The target was a DUF47 family protein from Archaeoglobus sp., possibly a single domain of it: MKANERLADAFSLLDLSERLLDEIETAPLGELPRIISLLKKNVRDAKALINDAEAELDNVVKESARREVEDLVIYDEWAGRNEELLKEISKINKSL

The starting binder was a nanobody (VHH): EVQLVESGGGLVQAGGSLRLSCVASGIDISYDPMAWYRQPPGNERDWVATILPYTTQYADSVKGRFTVSRDNAKNTLYLQMNSLEPEDTATYYCWDYDNPIWGQGTLVTVSS

Structure prediction before any mutation:
């Protein structure tokens, strides 16, 4: 499940939680245990979805940064090799 | 007119299975947060399961035994109930949080 899908469902659970809070104002006393229990679960599950979405986004950022570091390492190795070649060419030119 | 009609209830032995259906008319339920509730005889309604666009939730008492799903082409919500126990005896209702109406429900009786 993608981060945006997790966040969409998390917002839905928070929306339902707001409706449960409104329901408390008019609910019969016998209904309150059900409403409170579901409210707690919805908030808990919304937090879990947000945490999972954050973890997925963090992995995407780390993978992008790893690729960028890998590209920089390849460039640095290329640049270092080219620098060595230029030094060798310079030595040859000075001997002439 | 908006209606939710539950069906598929009946008498079943403990350990058995049933599949409940909830057919919606007058509304499109495809992306709505939907739920199943149940009311045991002489008790208040209990929450059973919720289906969201991408995930589902279950009450602890039914987790691993019940599965909520929907078929958007048929505008129908389902509840697959496996490993039924006498404590699952209740009238079962579907619920659309965006169109809050109660249907007549469907009675499930689980015998020992």
């Amino acid at each position: 499940m993608k981060a945006n899908e997790r966040l969409a469902d998390a917002f839905s659970l928070l929306d339902l939680s707001e409706r449960l809070l409104d329901e408390i104002e008019t609910a019969p006393l016998g209904e309150l245990p059900r409403i409170i229990s579901l409210l707690k679960k919805n908030v808990r599950d919304a937090k879990a979805l947000i945490n999972d979405a954050e973890a997925e986004l963090d992995n995407v950022v780390k993978e992008s940064a790893r690729r960028e570091v890998e590209d920089l390492v390849i460039y640095d190795e290329w640049a270092g090799r080219n620098e060595e070649l230029l030094k060798e060419i310079s030595k040859i030119n000075k001997s002439l | 007119e908006v209606q939710l009609v539950e069906s598929g209830g009946g008498l079943v032995q403990a350990g058995g299975s049933l599949r409940l259906s909830c057919v919606a008319s007058g509304i499109d339920i495809s992306y709505d947060p939907m739920a199943w509730y149940r009311q045991p005889p002489g008790n208040e309604r209990d929450w059973v399961a919720t289906i969201l666009p991408y995930t589902t939730q279950y009450a602890d008492s039914v987790k691993g035994r019940f599965t909520v799903s929907r078929d958007n082409a048929k505008n129908t919500l389902y509840l697959q109930m496996n490993s039924l126990e006498p404590e699952d005896t209740a009238t079962y209702y579907c619920w659309d949080y965006d169109n809050p109406i109660w249907g007549q429900g469907t009675l499930v009786t689980v015998s020992s």

The site was an almost wholly helical surface. With each chain numbered sequentially, the binder's CDR2 lay against target M1, E5, D9 and L13 and reached N42 and D45. CDR1 and CDR3 met target L16, CDR3 also engaged R19, and the framework covered target G30, R34, L38 and K41. All structures and binding outcomes here were computed, and none was measured. Each round altered the best design so far, called the parent.

The first round paired P53Y with D98N. Binder P53 had only grazed target D9, whereas D98 formed a salt bridge with target R19. The variant ranked far lower and could not be placed reliably on the target. Either the lost charge or the added bulk may have been responsible.

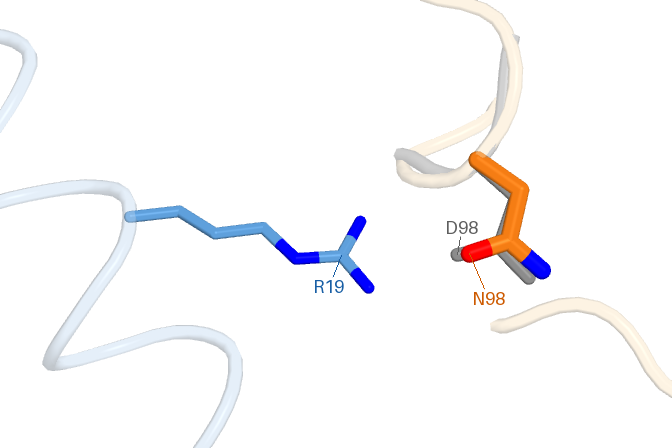
D98N beside target R19, overlaid on the parent's pose, with the old side chain gray, the new one orange and the target blue. Only one of the repeated predictions is pictured each time, with dashes for its possible hydrogen bonds; the text goes by what most predictions agree on, which may be fewer bonds.

Round two made L52F and Y54H in CDR2. L52 had rested on target D9 and L13, while Y54 lay against M1, E5 and D9 and made a backbone hydrogen bond to D9. Predicted binding was much weaker, with no dependable pose. Crowding at 52 and a smaller, more polar ring at 54 were both plausible causes.

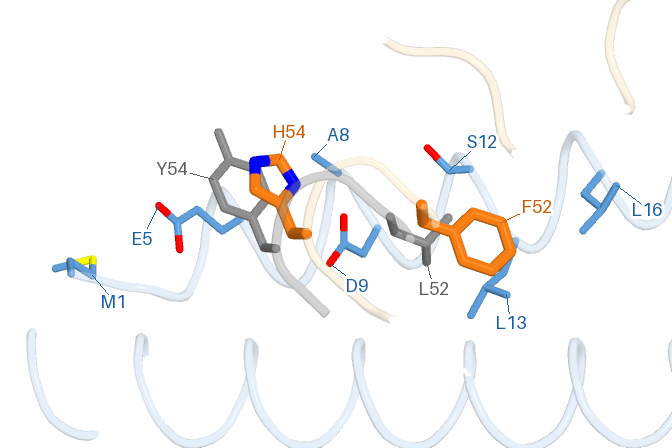
Y54H and L52F among target M1, E5, D9, L13 and their neighbours.

In round three, Y54F removed the hydroxyl from the ring facing the target's N-terminus, and D98T replaced the acid paired with target R19. The design ranked lower. Its placement was uncertain, although the loss of charge at 98, shared with round one, offered a possible reason.

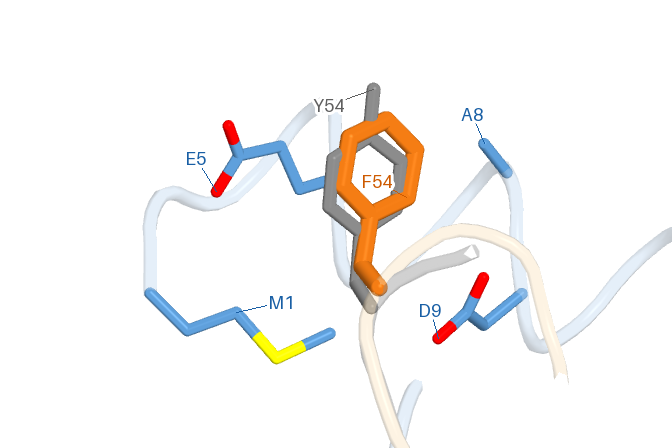
Y54F with target M1, E5, A8 and D9.

Round four combined Y54F with Y58S, at a binder position that only brushed target K41. The ranking was essentially unchanged. F54 kept the tyrosine's contacts and added target A8, and binder Q57 reached K41 while Y37 left target R34. The hydroxyl at 54 thus seemed dispensable, which cast suspicion on D98T in the previous round.

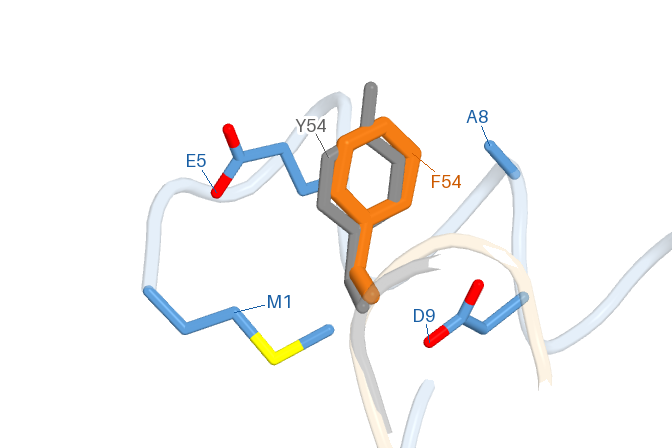
Target M1, E5, A8 and D9 around the Y54F swap.

Round five tested P53I alone, replacing the proline at the edge of target D9. It scored about level with the parent, which was retained. I53 gained a backbone hydrogen bond to D9, plausibly because isoleucine has the amide hydrogen that proline lacks, but binder Y37 again lost target R34.

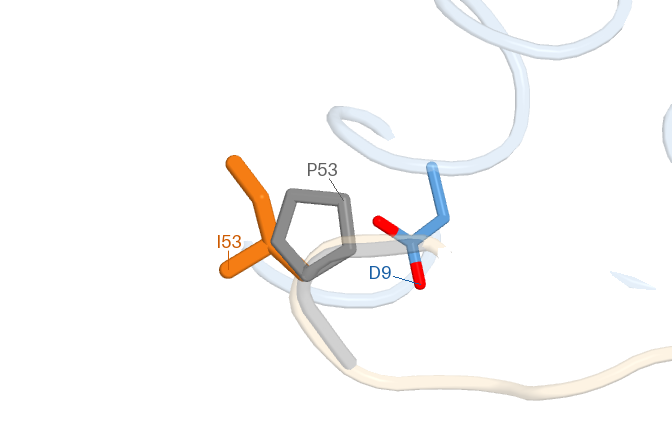
P53I next to target D9.

Y54W, in round six, enlarged the ring lying on target M1, E5 and D9. This swap was predicted to impair binding severely, and no trustworthy complex emerged. Since phenylalanine had been accommodated, the indole was probably too large or the wrong shape for this spot.

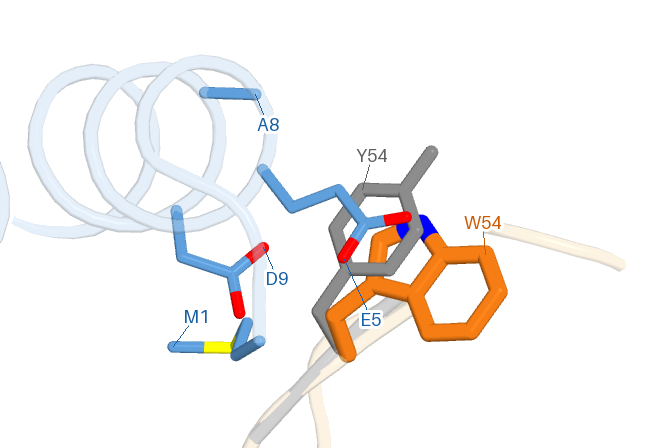
Y54W overlaid on the parent's pose, with target M1, E5, A8 and D9.

Round seven put Y54H at the same position and added Y97L in CDR3, where the tyrosine had touched target L16 and made a backbone hydrogen bond to R19. The variant was far inferior by the score and had no settled pose. Both swaps reduced aromatic surface, but their effects could not be separated.

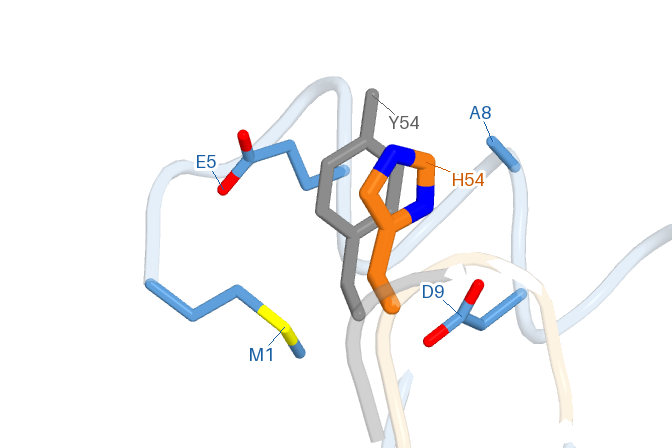
Y54H facing target M1, E5, A8 and D9.

Round eight shortened two side chains through L52A and T55S. L52 had covered target D9 and L13, and T55 had met D9 through packing and a backbone hydrogen bond. Predicted binding was far weaker. No reliable contacts could be read, though alanine may have left a gap over L13.

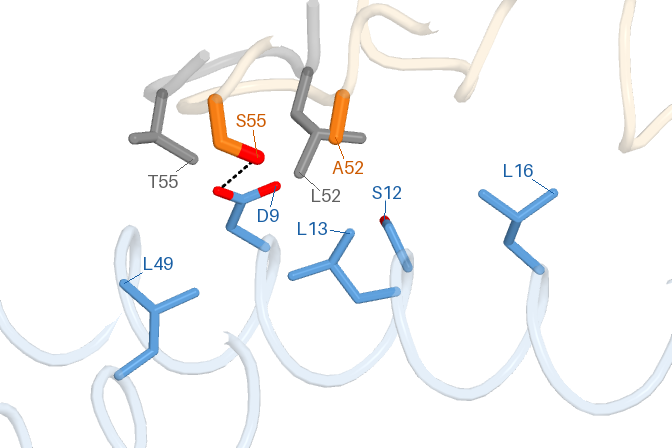
T55S and L52A with target D9, S12, L13, L16 and L49.

In round nine, L52D and P53N placed polar groups where leucine and proline had faced target D9. The design ranked much lower, and its orientation was unresolved. An aspartate at 52 would be expected both to repel D9 and to pair poorly with the nonpolar L13.

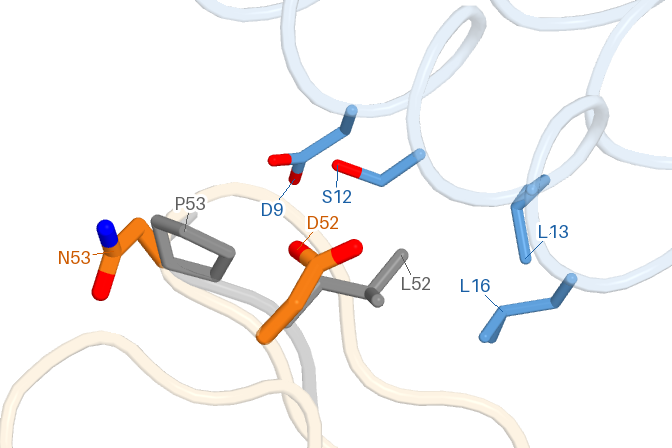
L52D and P53N overlaid on the parent's pose, near target D9, S12, L13 and L16.

Round ten gave those two positions, beside target D9 and L13, the hydrophobic swaps L52I and P53L. The pair was predicted to impair binding greatly and yielded no credible pose. Because a similar side chain had been tolerated at 53, the result suggested that leucine's shape mattered at 52.

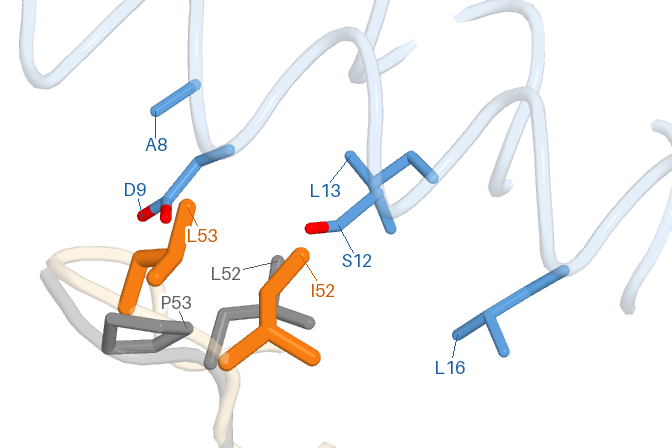
L52I and P53L overlaid on the parent's pose, with target A8, D9, S12, L13 and L16.

Round eleven joined P53T to T55S, changing the proline that skimmed target D9 and the threonine that leaned on it. The variant ranked higher and became the parent. Both new residues made backbone hydrogen bonds to D9, and S55 added a side-chain hydrogen bond to it and touched target M1. Binder Y54 also reached A8. A fuller set of donors around the carboxylate was the likely benefit, although neither swap was tested alone. The result also made L52A the likelier fault in round eight.

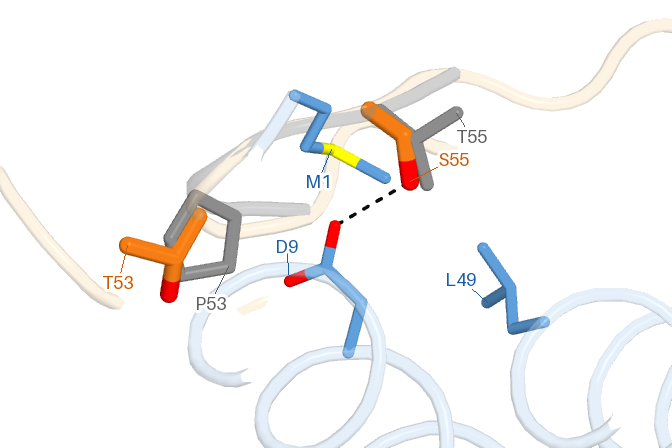
T55S and P53T with target M1, D9 and L49.

Round twelve made T53V, exchanging hydroxyl for methyl in a residue bonded to target D9 through its backbone. Predicted binding hardly changed, and T53 stayed. Valine preserved that bond, and binder E44 picked up contact with target G30, so the hydroxyl at 53 appeared to contribute little.

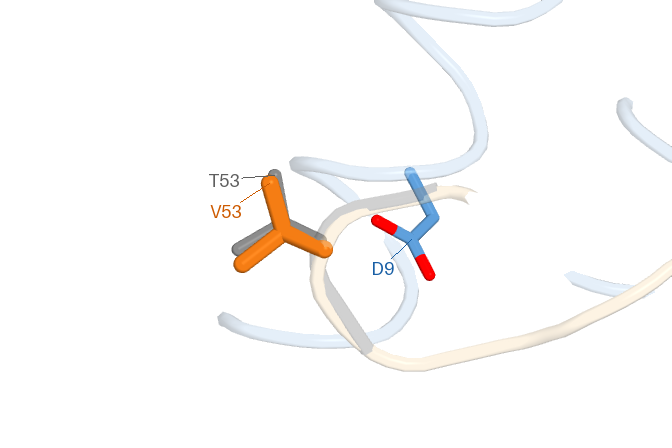
T53V beside target D9.

In round thirteen, P100N replaced a CDR3 proline that had no persistent contact with the target. The swap was predicted to improve binding and was carried forward. N100 lay against target R19 and hydrogen-bonded to it, while the salt bridge from binder D98 disappeared. Binder W95 gained contact with target L16, Y97 reached D15, and R45 made a backbone hydrogen bond to R34. The new amide and a freer loop may together have seated CDR3 better.

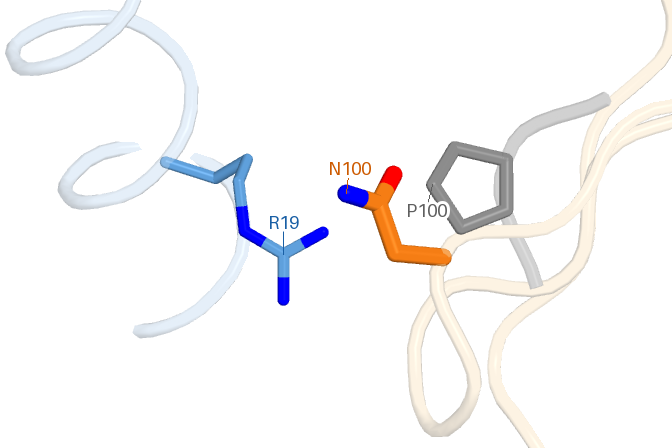
P100N and target R19.

Round fourteen introduced Q57V, where the glutamine had touched target K41 and hydrogen-bonded to N42 and D45. The result was far inferior by the score. V57 merely rested on D45, presumably because a short, nonpolar side chain could replace neither the reach nor the bonding of the amide.

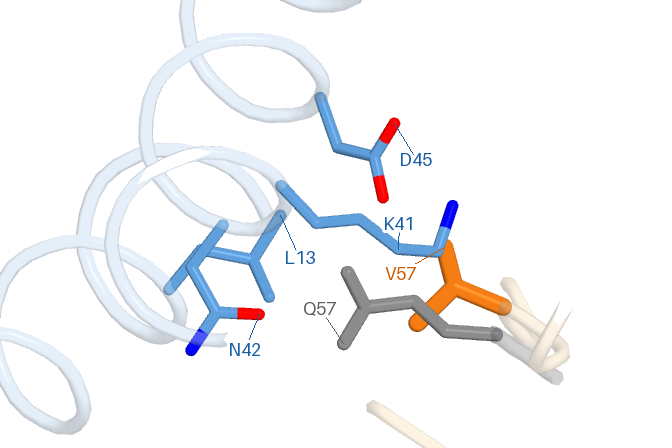
Q57V among target L13, K41, N42 and D45.

Round fifteen coupled T53L with Y97D. T53 had bonded to target D9, and Y97 had spread across D15, L16 and R19. The variant ranked far below the parent. L53 kept the backbone bond, and D97 still touched L16 and formed a salt bridge with R19, which binder W95 now also contacted. However, position 97 no longer packed against D15 or R19, and the hydrogen bonds from binder N100 to R19 and Q57 to N42 were lost. The new charge pair apparently could not make up for these losses.

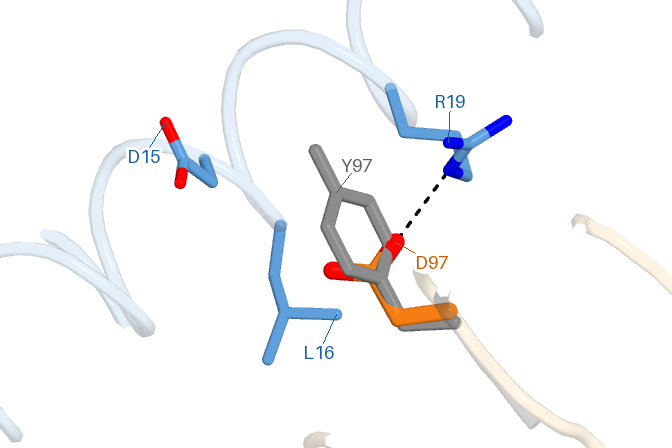
Y97D with target D15, L16 and R19.

Round sixteen made Y97F, in the ring over target D15, L16 and R19, and N99S, at a position with no lasting target contact. Predicted binding was stronger, and both swaps were kept. F97 retained the tyrosine's contacts, and S99 still had no stable partner. Elsewhere, binder R45 formed a salt bridge with target E31 and Y54 regained M1. The local contacts did not explain the gain or show which swap produced it.

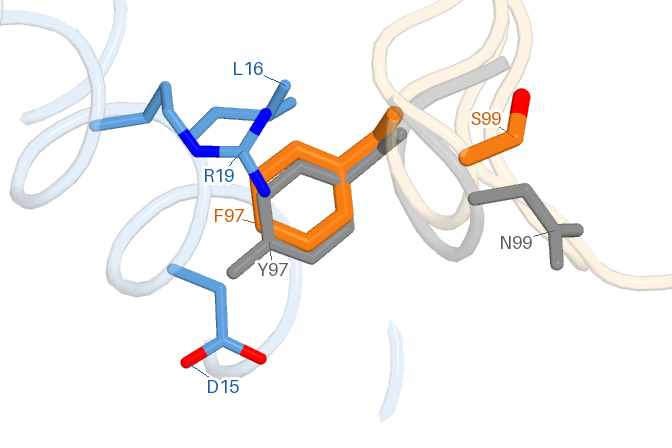
Y97F and N99S near target D15, L16 and R19.

The best design carried P53T, T55S, Y97F, N99S and P100N, had a confidently predicted interface, and ranked far higher than the start: EVQLVESGGGLVQAGGSLRLSCVASGIDISYDPMAWYRQPPGNERDWVATILTYSTQYADSVKGRFTVSRDNAKNTLYLQMNSLEPEDTATYYCWDFDSNIWGQGTLVTVSS

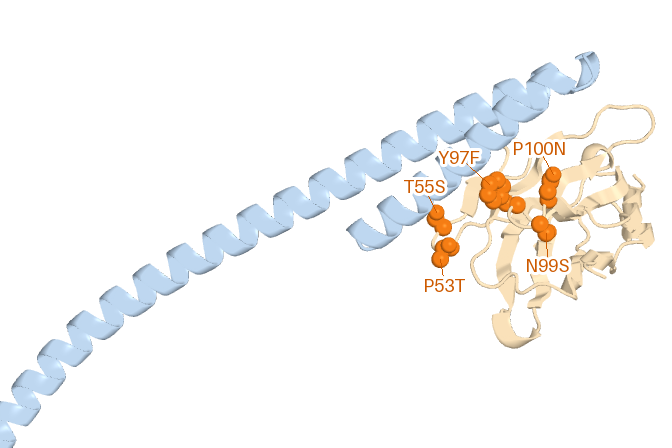
The final complex, with the target pale blue, the binder pale orange and the side chains changed from the start as orange spheres.

Overall, the predictions favored a binder that surrounded target D9 with hydrogen bonds, using a non-proline residue such as threonine or valine at 53 together with serine at 55. Alongside these, they favored leucine at 52 over target L13 and tyrosine or phenylalanine at 54 against the target's N-terminus. Glutamine at 57 suited target N42 and D45. In CDR3, the preferred arrangement was an aromatic ring at 97 across target D15, L16 and R19, with asparagine at 100 as a partner for R19.

The clearest things to avoid were tryptophan at 54 and valine at 57. Histidine at 54, leucine or aspartate at 97 and every tested replacement of L52 also ranked lower, though only as parts of paired swaps. The same held for removing the acid at 98, which was tried only before N100 was present to engage R19.